Designing a nanobody against a bdelloid rotifer phosphatase

The target is phosphatidylglycerophosphatase and protein-tyrosine phosphatase 1 from Bdelloidea. The site is a largely helical surface that includes the C-terminal helix and nearby loops.

Target sequence: MPLIGPYLARLFFLPSYGYTHLLSYLGIRKSYDRIDETVYIGILPTIALQKYLIEHEKVNAVISMNEDYELTYVSDPNLWTKHEIQHLRLPTVDFSNPQVENLFHGIEFLRTVRQENKRAYIHCKAGRQRSANLVACYLIDTYGMTPEEAARHVRSIRPSTIFGTREMRRLHDFVEHLREEYYKKHQEQNEKIKSST

Starting nanobody: QVQLQESGGGLVQAGGSLRLSCAASGQTFRVAAMGWFRQAPGKEREFVALIRRLFGITYYADSVQGRFTISRDNAETTVYLQMNSLKPEDTAVYYCAAATPFTLDDPGKPDYWGQGTQVTVSS

Predicted starting complex, target first:
């Protein structure tokens, strides 16, 4: 009985991914898009796309938002390791939003990638929901965009991305946690300045 | 590309107030922080105030703390410097500056500069 479950998941996953790949091959949808100097967003990459990202886009960091079973269907996870690419895994159940803790782990990773002038590829299955949520958080943290500005900016670059009520609620939750962090740091710095006189 | 346009400079008596404005145009979504620097004749350009886009976090030079207030209009990408209790020592050319996230790690090197506006404080 347990072995039948993985076969069923594989059966539904592959036709869905195949359709996405076909639309990309036909030029109807892009397999990936560049957000800024640091960040790319896209689909779960085939081996060919992995090589293209490494060789032509010079990607040297990857964040996978997929569950583990998804990562072995069309990709070679060892290809990242072979090229010494930093790979952060933030598994998120398909059709769900990333937990705030994972969003912060992803943002901390991306801050380092940006500071080192490196390039990161962020993906889930179709590059529309799980990865888009993290990219919006990146825009909030990095540029100071509101959740609404960040979602609008991501959609302007990758129109297929999804920002519904649940996604936007998670972005607002992220902002409130980020606000607490930044106000603490700013207040502590001001207290130091006053006490040093 | 981002263009910065200052306004609001002029002559004011000591103890008076003045408000500078800086409007940004172009690819303004890339601007993560805006601020003000000043340069008096014969002196180096010095930091005055900075406001980050993220949560409006502000920083001030010691010489203006408590007298100057930087603020931002989120709807128009305009930054203001309210200068109160002005002193003759505040006389300088005031420059608006803007930084992207990719230069924030190199302090004192904003990506974009305005042309400057003269502020003169008379006795």
């Amino acid at each position: 009985m347990p072995l039948i479950g993985p076969y069923l998941a594989r059966l539904f996953f592959l036709p869905s991914y195949g359709y996405t790949h076909l639309l990309s091959y036909l030029g109807i949808r892009k397999s990936y898009d560049r957000i800024d100097e640091t960040v790319y967003i896209g689909i779960l990459p085939t081996i060919a796309l992995q090589k293209y990202l490494i060789e032509h886009e010079k990607v040297n960091a990857v964040i996978s938002m997929n569950e583990d079973y998804e990562l072995t269907y069309v990709s070679d996870p060892n290809l990242w390791t072979k090229h010494e690419i930093q790979h952060l895994r933030l598994p998120t159940v398909d059709f769900s939003n990333p937990q705030v803790e994972n969003l912060f782990h992803g943002i901390e990773f991306l801050r380092t990638v940006r500071q080192e002038n490196k390039r990161a590829y962020i993906h889930c299955k179709a590059g529309r929901q799980r990865s888009a949520n993290l990219v919006a958080c990146y825009l909030i943290d990095t540029y100071g965009m509101t959740p609404e500005e960040a979602a609008r900016h991501v959609r302007s670059i990758r129109p297929s991305t999804i920002f519904g009520t649940r996604e936007m609620r998670r972005l607002h939750d992220f902002v409130e946690h980020l606000r607490e962090e930044y106000y603490k740091k700013h207040q502590e710095q001001n207290e130091k300045i006053k006490s040093s006189t | 590309q981002v263009q910065l346009q200052e306004s609001g400079g002029g002559l004011v008596q000591a103890g008076g107030s003045l408000r500078l404005s800086c409007a940004a145009s172009g690819q303004t979504f890339r601007v993560a922080a805006m601020g003000w620097f000043r340069q008096a004749p014969g002196k180096e350009r010095e930091f005055v105030a900075l406001i980050r886009r993220l949560f409006g976090i502000t920083y001030y030079a010691d010489s203006v703390q408590g007298r100057f207030t930087i603020s931002r209009d989120n709807a128009e990408t305009t930054v203001y410097l309210q200068m109160n209790s002005l002193k003759p020592e505040d006389t300088a050319v005031y420059y608006c500056a803007a930084a992207t996230p990719f230069t924030l790690d190199d302090p004192g090197k904003p990506d974009y500069w305005g042309q400057g506006t003269q502020v003169t404080v008379s006795s």

Structures and outcomes alike come from computer prediction, and none has been confirmed by experiment. Numbering runs sequentially along each chain and follows no antibody scheme. Every swap is made in the binder, and each trial is compared with the incumbent, the best design so far.

What happens to predicted affinity with R53P/F55V? In CDR2, R53 forms a salt bridge with target E149, while F55 rests against target V175, L178, R179 and Y182. Predicted affinity falls sharply, and no reliable binding pose emerges. Proline may distort the loop, and valine probably covers less of the helix than an aromatic ring does.

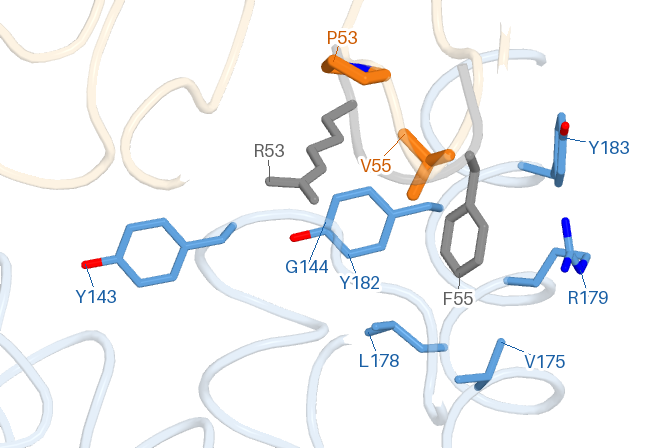
R53P/F55V overlaid on the incumbent's pose, with old side chains gray, new ones orange and target residues, including G144, V175 and Y182, blue. Here and below, any dashes link polar atoms that lie close in one sampled model; the description keeps to bonds found in a majority of the models.

Should we expect R30S/L54P/F55Y to leave binding intact? R30 in CDR1 pairs with target E37, and L54 touches target G144, L178 and Y182 beside the binder's F55. Predicted binding changes greatly for the worse, leaving the nanobody's placement uncertain. Tyrosine keeps the ring but adds a hydroxyl that may be costly to bury; the proline or the lost charge could equally be responsible.

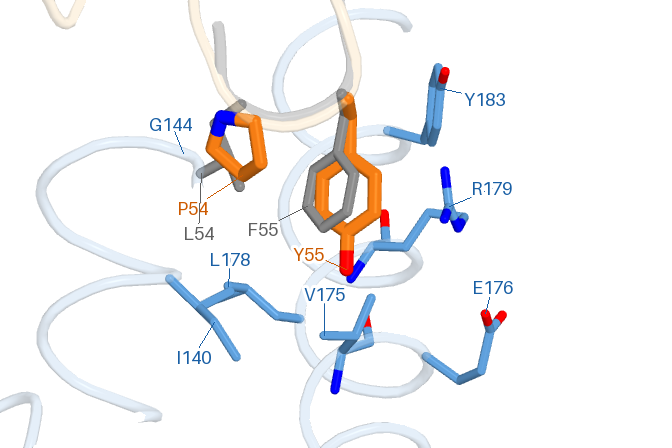
L54P/F55Y overlaid on the incumbent's pose, near target G144, V175, L178 and R179.

Can R30S/V31T/T100K out-bind the incumbent in the model? R30 has its salt bridge to target E37, V31 grazes target Y143, and T100 in CDR3 has no consistent partner. No, it falls far short, with no dependable complex to inspect. R30S removes the clearest contact, although the other swaps could alter loop shape.

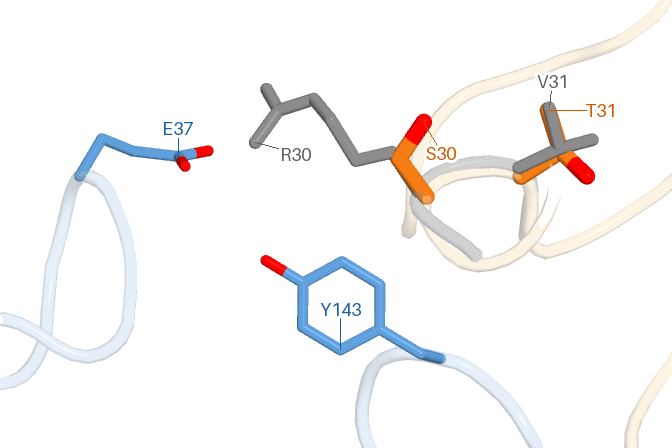
R30S/V31T with target E37 and Y143.

Does R52D/R53T/F55L tighten or loosen the modelled complex? R52 brushes target Y182, R53 lies along target G144 and M145, and F55 meets the C-terminal helix. It loosens the complex greatly, and the new contacts cannot be trusted. CDR2 becomes much more negative while losing an aromatic ring, and either change might hurt.

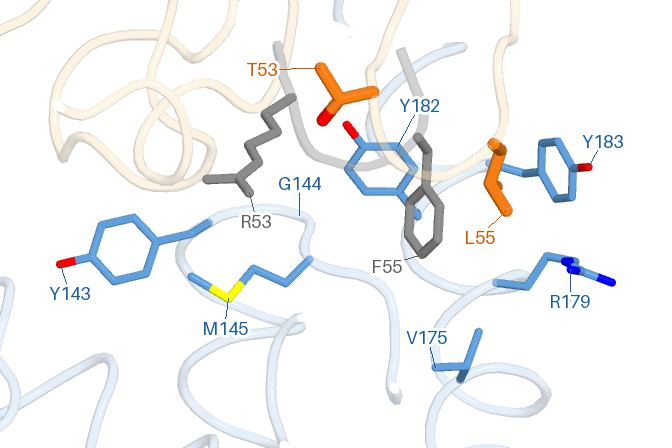
R53T/F55L with target G144, M145, R179 and Y182.

How does predicted affinity respond to F29T/R30K/R53F? F29 in CDR1 leans on target M145 and H153, while the binder's arginines pair with target E37 and E149. It drops steeply, and the model finds no convincing arrangement. Lysine keeps the charge with a shorter reach, threonine offers less nonpolar surface, and phenylalanine cannot form a salt bridge, but their effects cannot be separated.

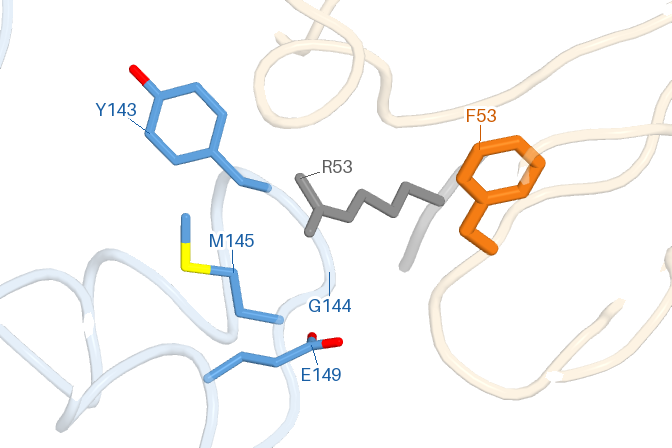
R53F with target Y143, G144, M145 and E149.

Is F55Q/P101Y expected to preserve binding or change it? F55 covers a largely nonpolar patch, and P101 in CDR3 touches target T142 and Y143 while its backbone hydrogen-bonds to target R114. Predicted binding becomes far worse, with no settled pose. A polar amide probably suits the patch poorly, and tyrosine may be too bulky for the proline's place.

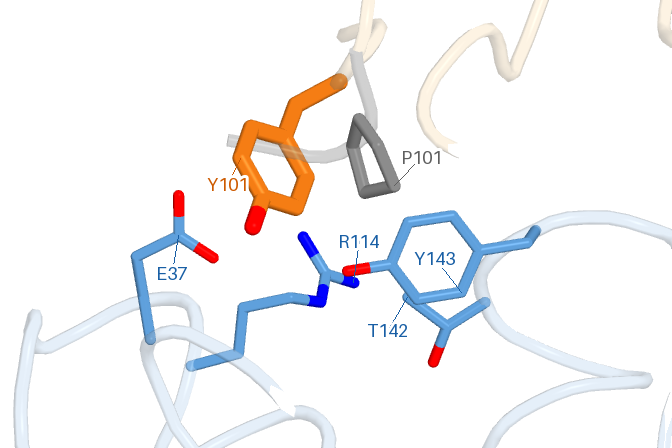
P101Y overlaid on the incumbent's pose, near target E37, R114, T142 and Y143.

Can R53L/Y59F/F102P beat the incumbent's predicted binding? R53 reaches target E149, Y59 in CDR2 touches target H186, and F102 in CDR3 lies against target D36, E37 and R114. No, it trails by a wide margin and cannot be placed with confidence. Trading an aromatic ring for proline could disrupt CDR3, though no single swap is isolated.

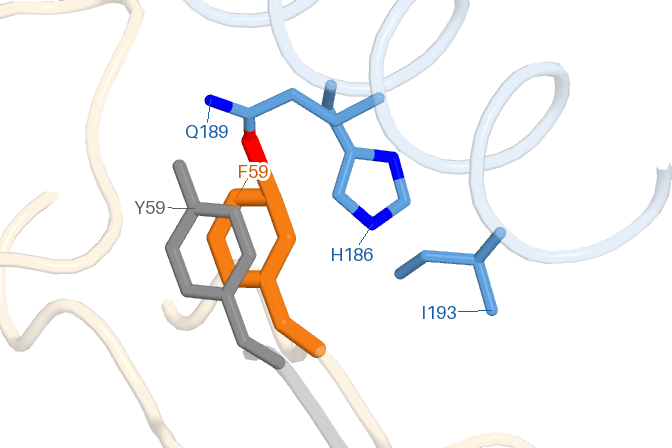
Y59F with target H186, Q189 and I193.

In the model, is the complex tighter or looser with R52T/R53I/L54M? These consecutive CDR2 residues span the target from G144 and E149 across to L178 and Y182. It is much looser, and its geometry is uncertain. Adjacent beta-branched residues may strain the loop, but there are no reliable contacts to confirm this.

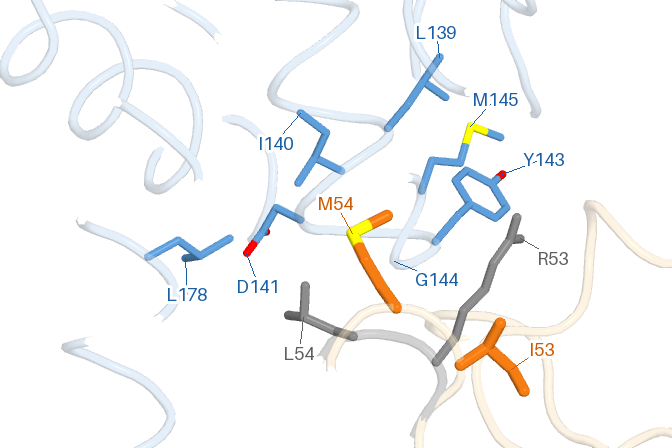
R53I/L54M overlaid on the incumbent's pose, near target I140, G144, M145 and L178.

What does R53P/L54V/I57V do to computed affinity? R53 and L54 both touch target G144, and I57, also in CDR2, sits against target Y182 and H186. Computed affinity falls a long way, again without a credible pose. The valines shorten nonpolar side chains and proline restricts the backbone, which together may spoil the loop's fit.

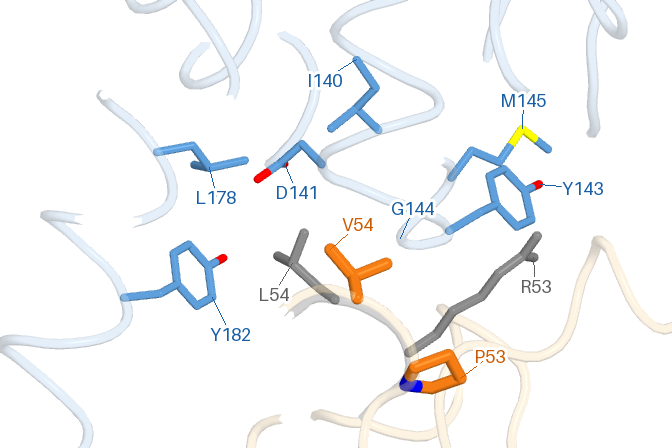
R53P/L54V overlaid on the incumbent's pose, near target G144, M145, L178 and Y182.

Should F55L/I57Y/D105H leave modelled binding as it is? F55 and I57 share target Y182, while D105 in CDR3 has no regular contact. Modelled binding changes for the worse, so the starting design remains the incumbent. In a shifted pose, Y57 adds target Y183 and H105 meets target K185. However, L55 keeps only target R179 and Y182, and the binder's R30 approaches the like-charged target R114. Thinner packing and repulsion may outweigh the gains.

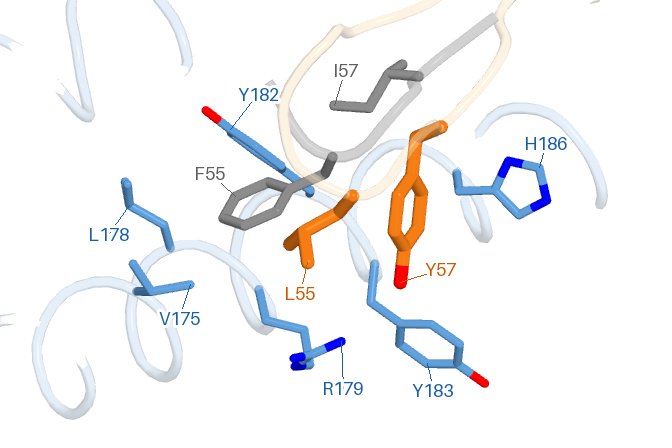
F55L/I57Y with target V175, L178, R179, Y182, Y183 and H186.

Is F29L/R52Q predicted to out-bind the incumbent? F29 rests on target M145 and H153, and R52 only skims target Y182. Yes, it is, and both swaps carry forward. L29 keeps the old partners and adds target E149, while Q52 settles against target Y182. The pose shifts, bringing binder A32, L54 and I57 against target Y143, I140 and Y183, respectively, though some contacts lapse, including binder L54 with target L178. The smaller side chains may let the loops seat better, but neither swap alone can take the credit.

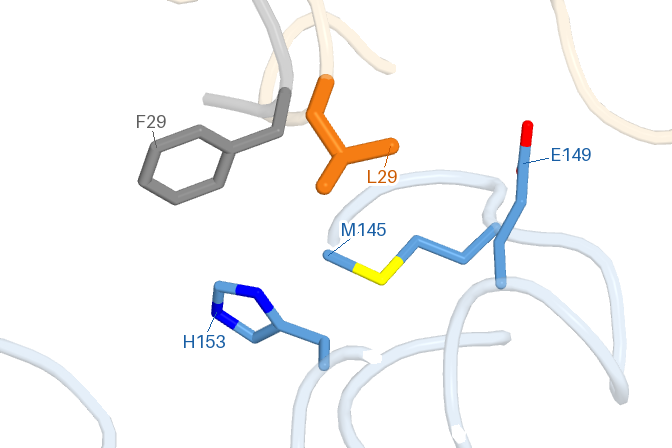
F29L with target M145, E149 and H153.

Does R53L/T58S/P101K tighten or loosen the computed complex? R53 pairs with target E149 and hydrogen-bonds to the backbone of target Y143. T58 has a backbone hydrogen bond to target H186, and P101 now scarcely reaches target R114 and T142. It tightens the computed complex, and this variant becomes the incumbent.

K101 forms a salt bridge with target E37 and lies along target R114, T142 and Y143, a plausible fit for a long chain with a charged tip. S58 keeps the backbone bond, while L53 has no lasting contact, so arginine there is dispensable in this combination. The pose moves again: binder L29 loses its partners, R30 meets target M145, and framework F47 reaches target K194 and T197. The gain may come from the lysine, the repositioning or both.

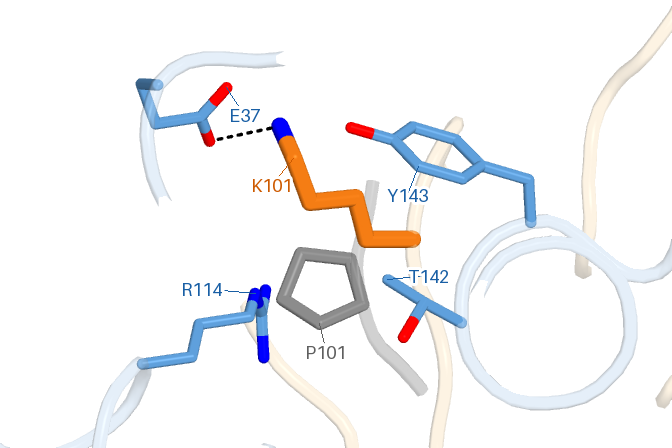
P101K with target E37, R114, T142 and Y143.

Where does predicted affinity go with L54K/F102H? L54 now touches target G144 and T146, while F102 contacts target Y182 and I193 and shares a backbone hydrogen bond with target T142. It falls heavily, and no trustworthy pose remains. Both swaps put more polar groups into packing positions, where shedding water is probably costly.

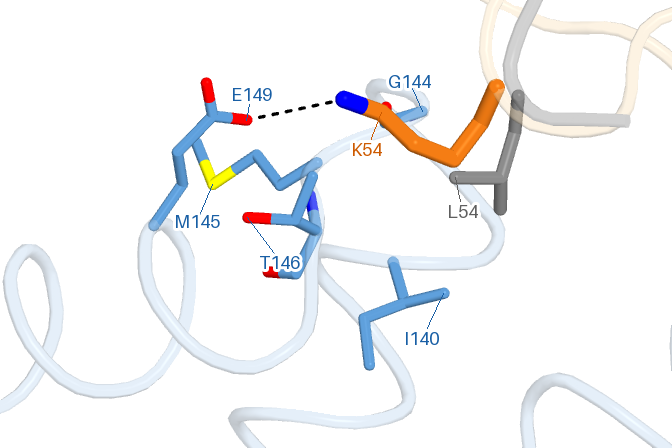
L54K with target I140, G144, M145, T146 and E149.

Should we expect binding to hold with L50F/K101Y/D106Q? L50 in CDR2 touches target I193, and in CDR3, K101 and D106 form salt bridges with target E37 and R114, respectively. Predicted binding becomes much worse. Y101 still touches target T142 and Y143, but F50 and Q106 find no stable partners, and binder F47 loses the target's C-terminal end. Removing the charge pairs and disturbing the packing around target I193 probably both contribute.

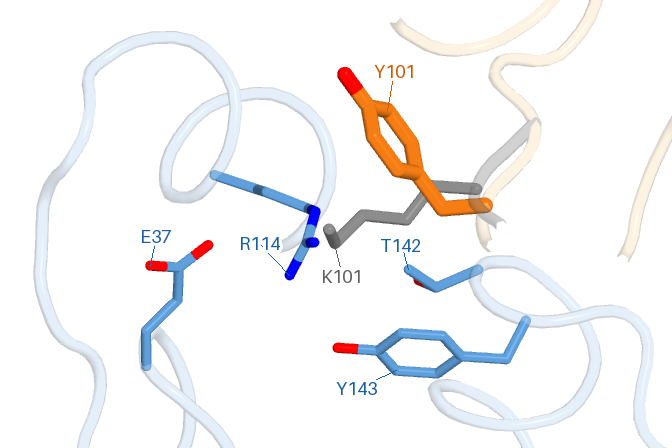
K101Y with target E37, R114, T142 and Y143.

Can Y59G/D105T bind more tightly than the incumbent in the model? Y59 now lies along target H186, Q189, N190 and I193, and D105 forms a salt bridge with target R111. No, it falls far behind, and its position is unresolved. Glycine removes a broad packing surface and threonine removes a complementary charge, either of which could explain the loss.

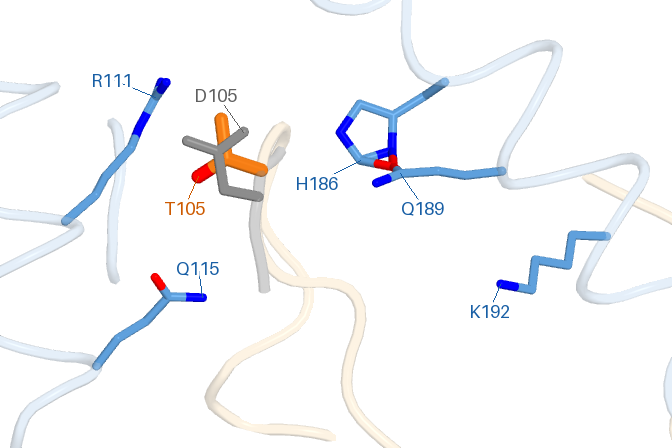
D105T with target R111, Q115, H186, Q189 and K192.

Does I57L/Y59D make the modelled complex tighter or looser? I57 sits on target Y182 and Y183, and Y59 covers the following turns of that helix. It loosens the complex considerably. L57 keeps the same partners, but D59 makes no persistent contact, and binder F47 and L50 both lose target I193. A new salt bridge between binder D105 and target K185 does not compensate. The missing tyrosine ring seems the likelier cause.

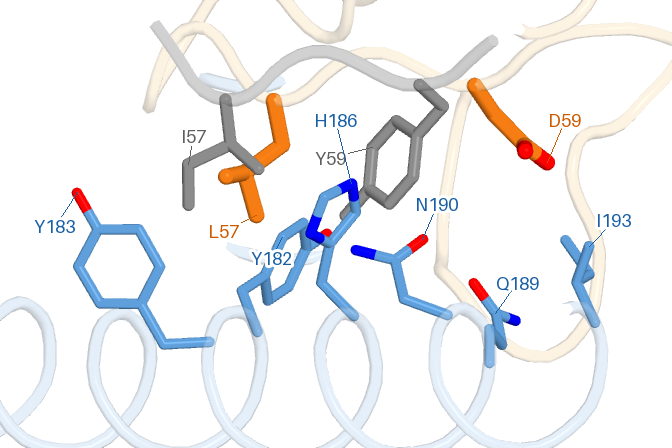
I57L/Y59D with target Y182, Y183, H186, Q189, N190 and I193.

The best design overall carries F29L/R52Q/R53L/T58S/P101K. It is predicted to bind far better than the start, with a confidently modelled interface.

Final nanobody: QVQLQESGGGLVQAGGSLRLSCAASGQTLRVAAMGWFRQAPGKEREFVALIQLLFGISYYADSVQGRFTISRDNAETTVYLQMNSLKPEDTAVYYCAAATKFTLDDPGKPDYWGQGTQVTVSS

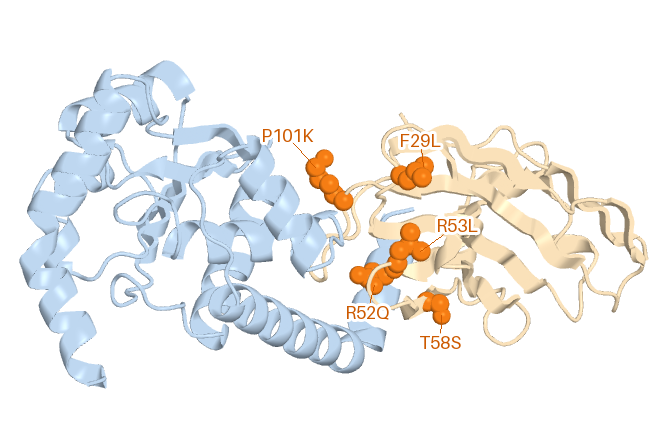
The final complex, with the target pale blue, the binder pale orange and side chains that differ from the start as orange spheres.

The predictions favor aromatic and nonpolar side chains along the target's C-terminal helix. Binder F55 covers the stretch from target V175 to Y182, binder Q52, I57, F102 and L104 gather around target Y182, and binder F47, L50, Y59 and P107 meet target I193. Backbone hydrogen bonds from binder S58, Y60, T103 and L104 support this packing, while binder L54 rests on the target loop at G144 and T146.

Around that core, the predictions favor complementary charges: positive binder R30 and K101 opposite target E149 and E37, and negative binder D62, D105 and D106 opposite target K194, R111 and R114. Binder positions 52 and 53 can do without arginine in the final context.

The same predictions argue against shrinking binder F55 or Y59, making positions 54 and 102 polar, placing tyrosine at 101, neutralizing the CDR3 charges, or introducing proline at 53, 54 or 102. Because every trial combines swaps, these preferences are inferences from groups of changes.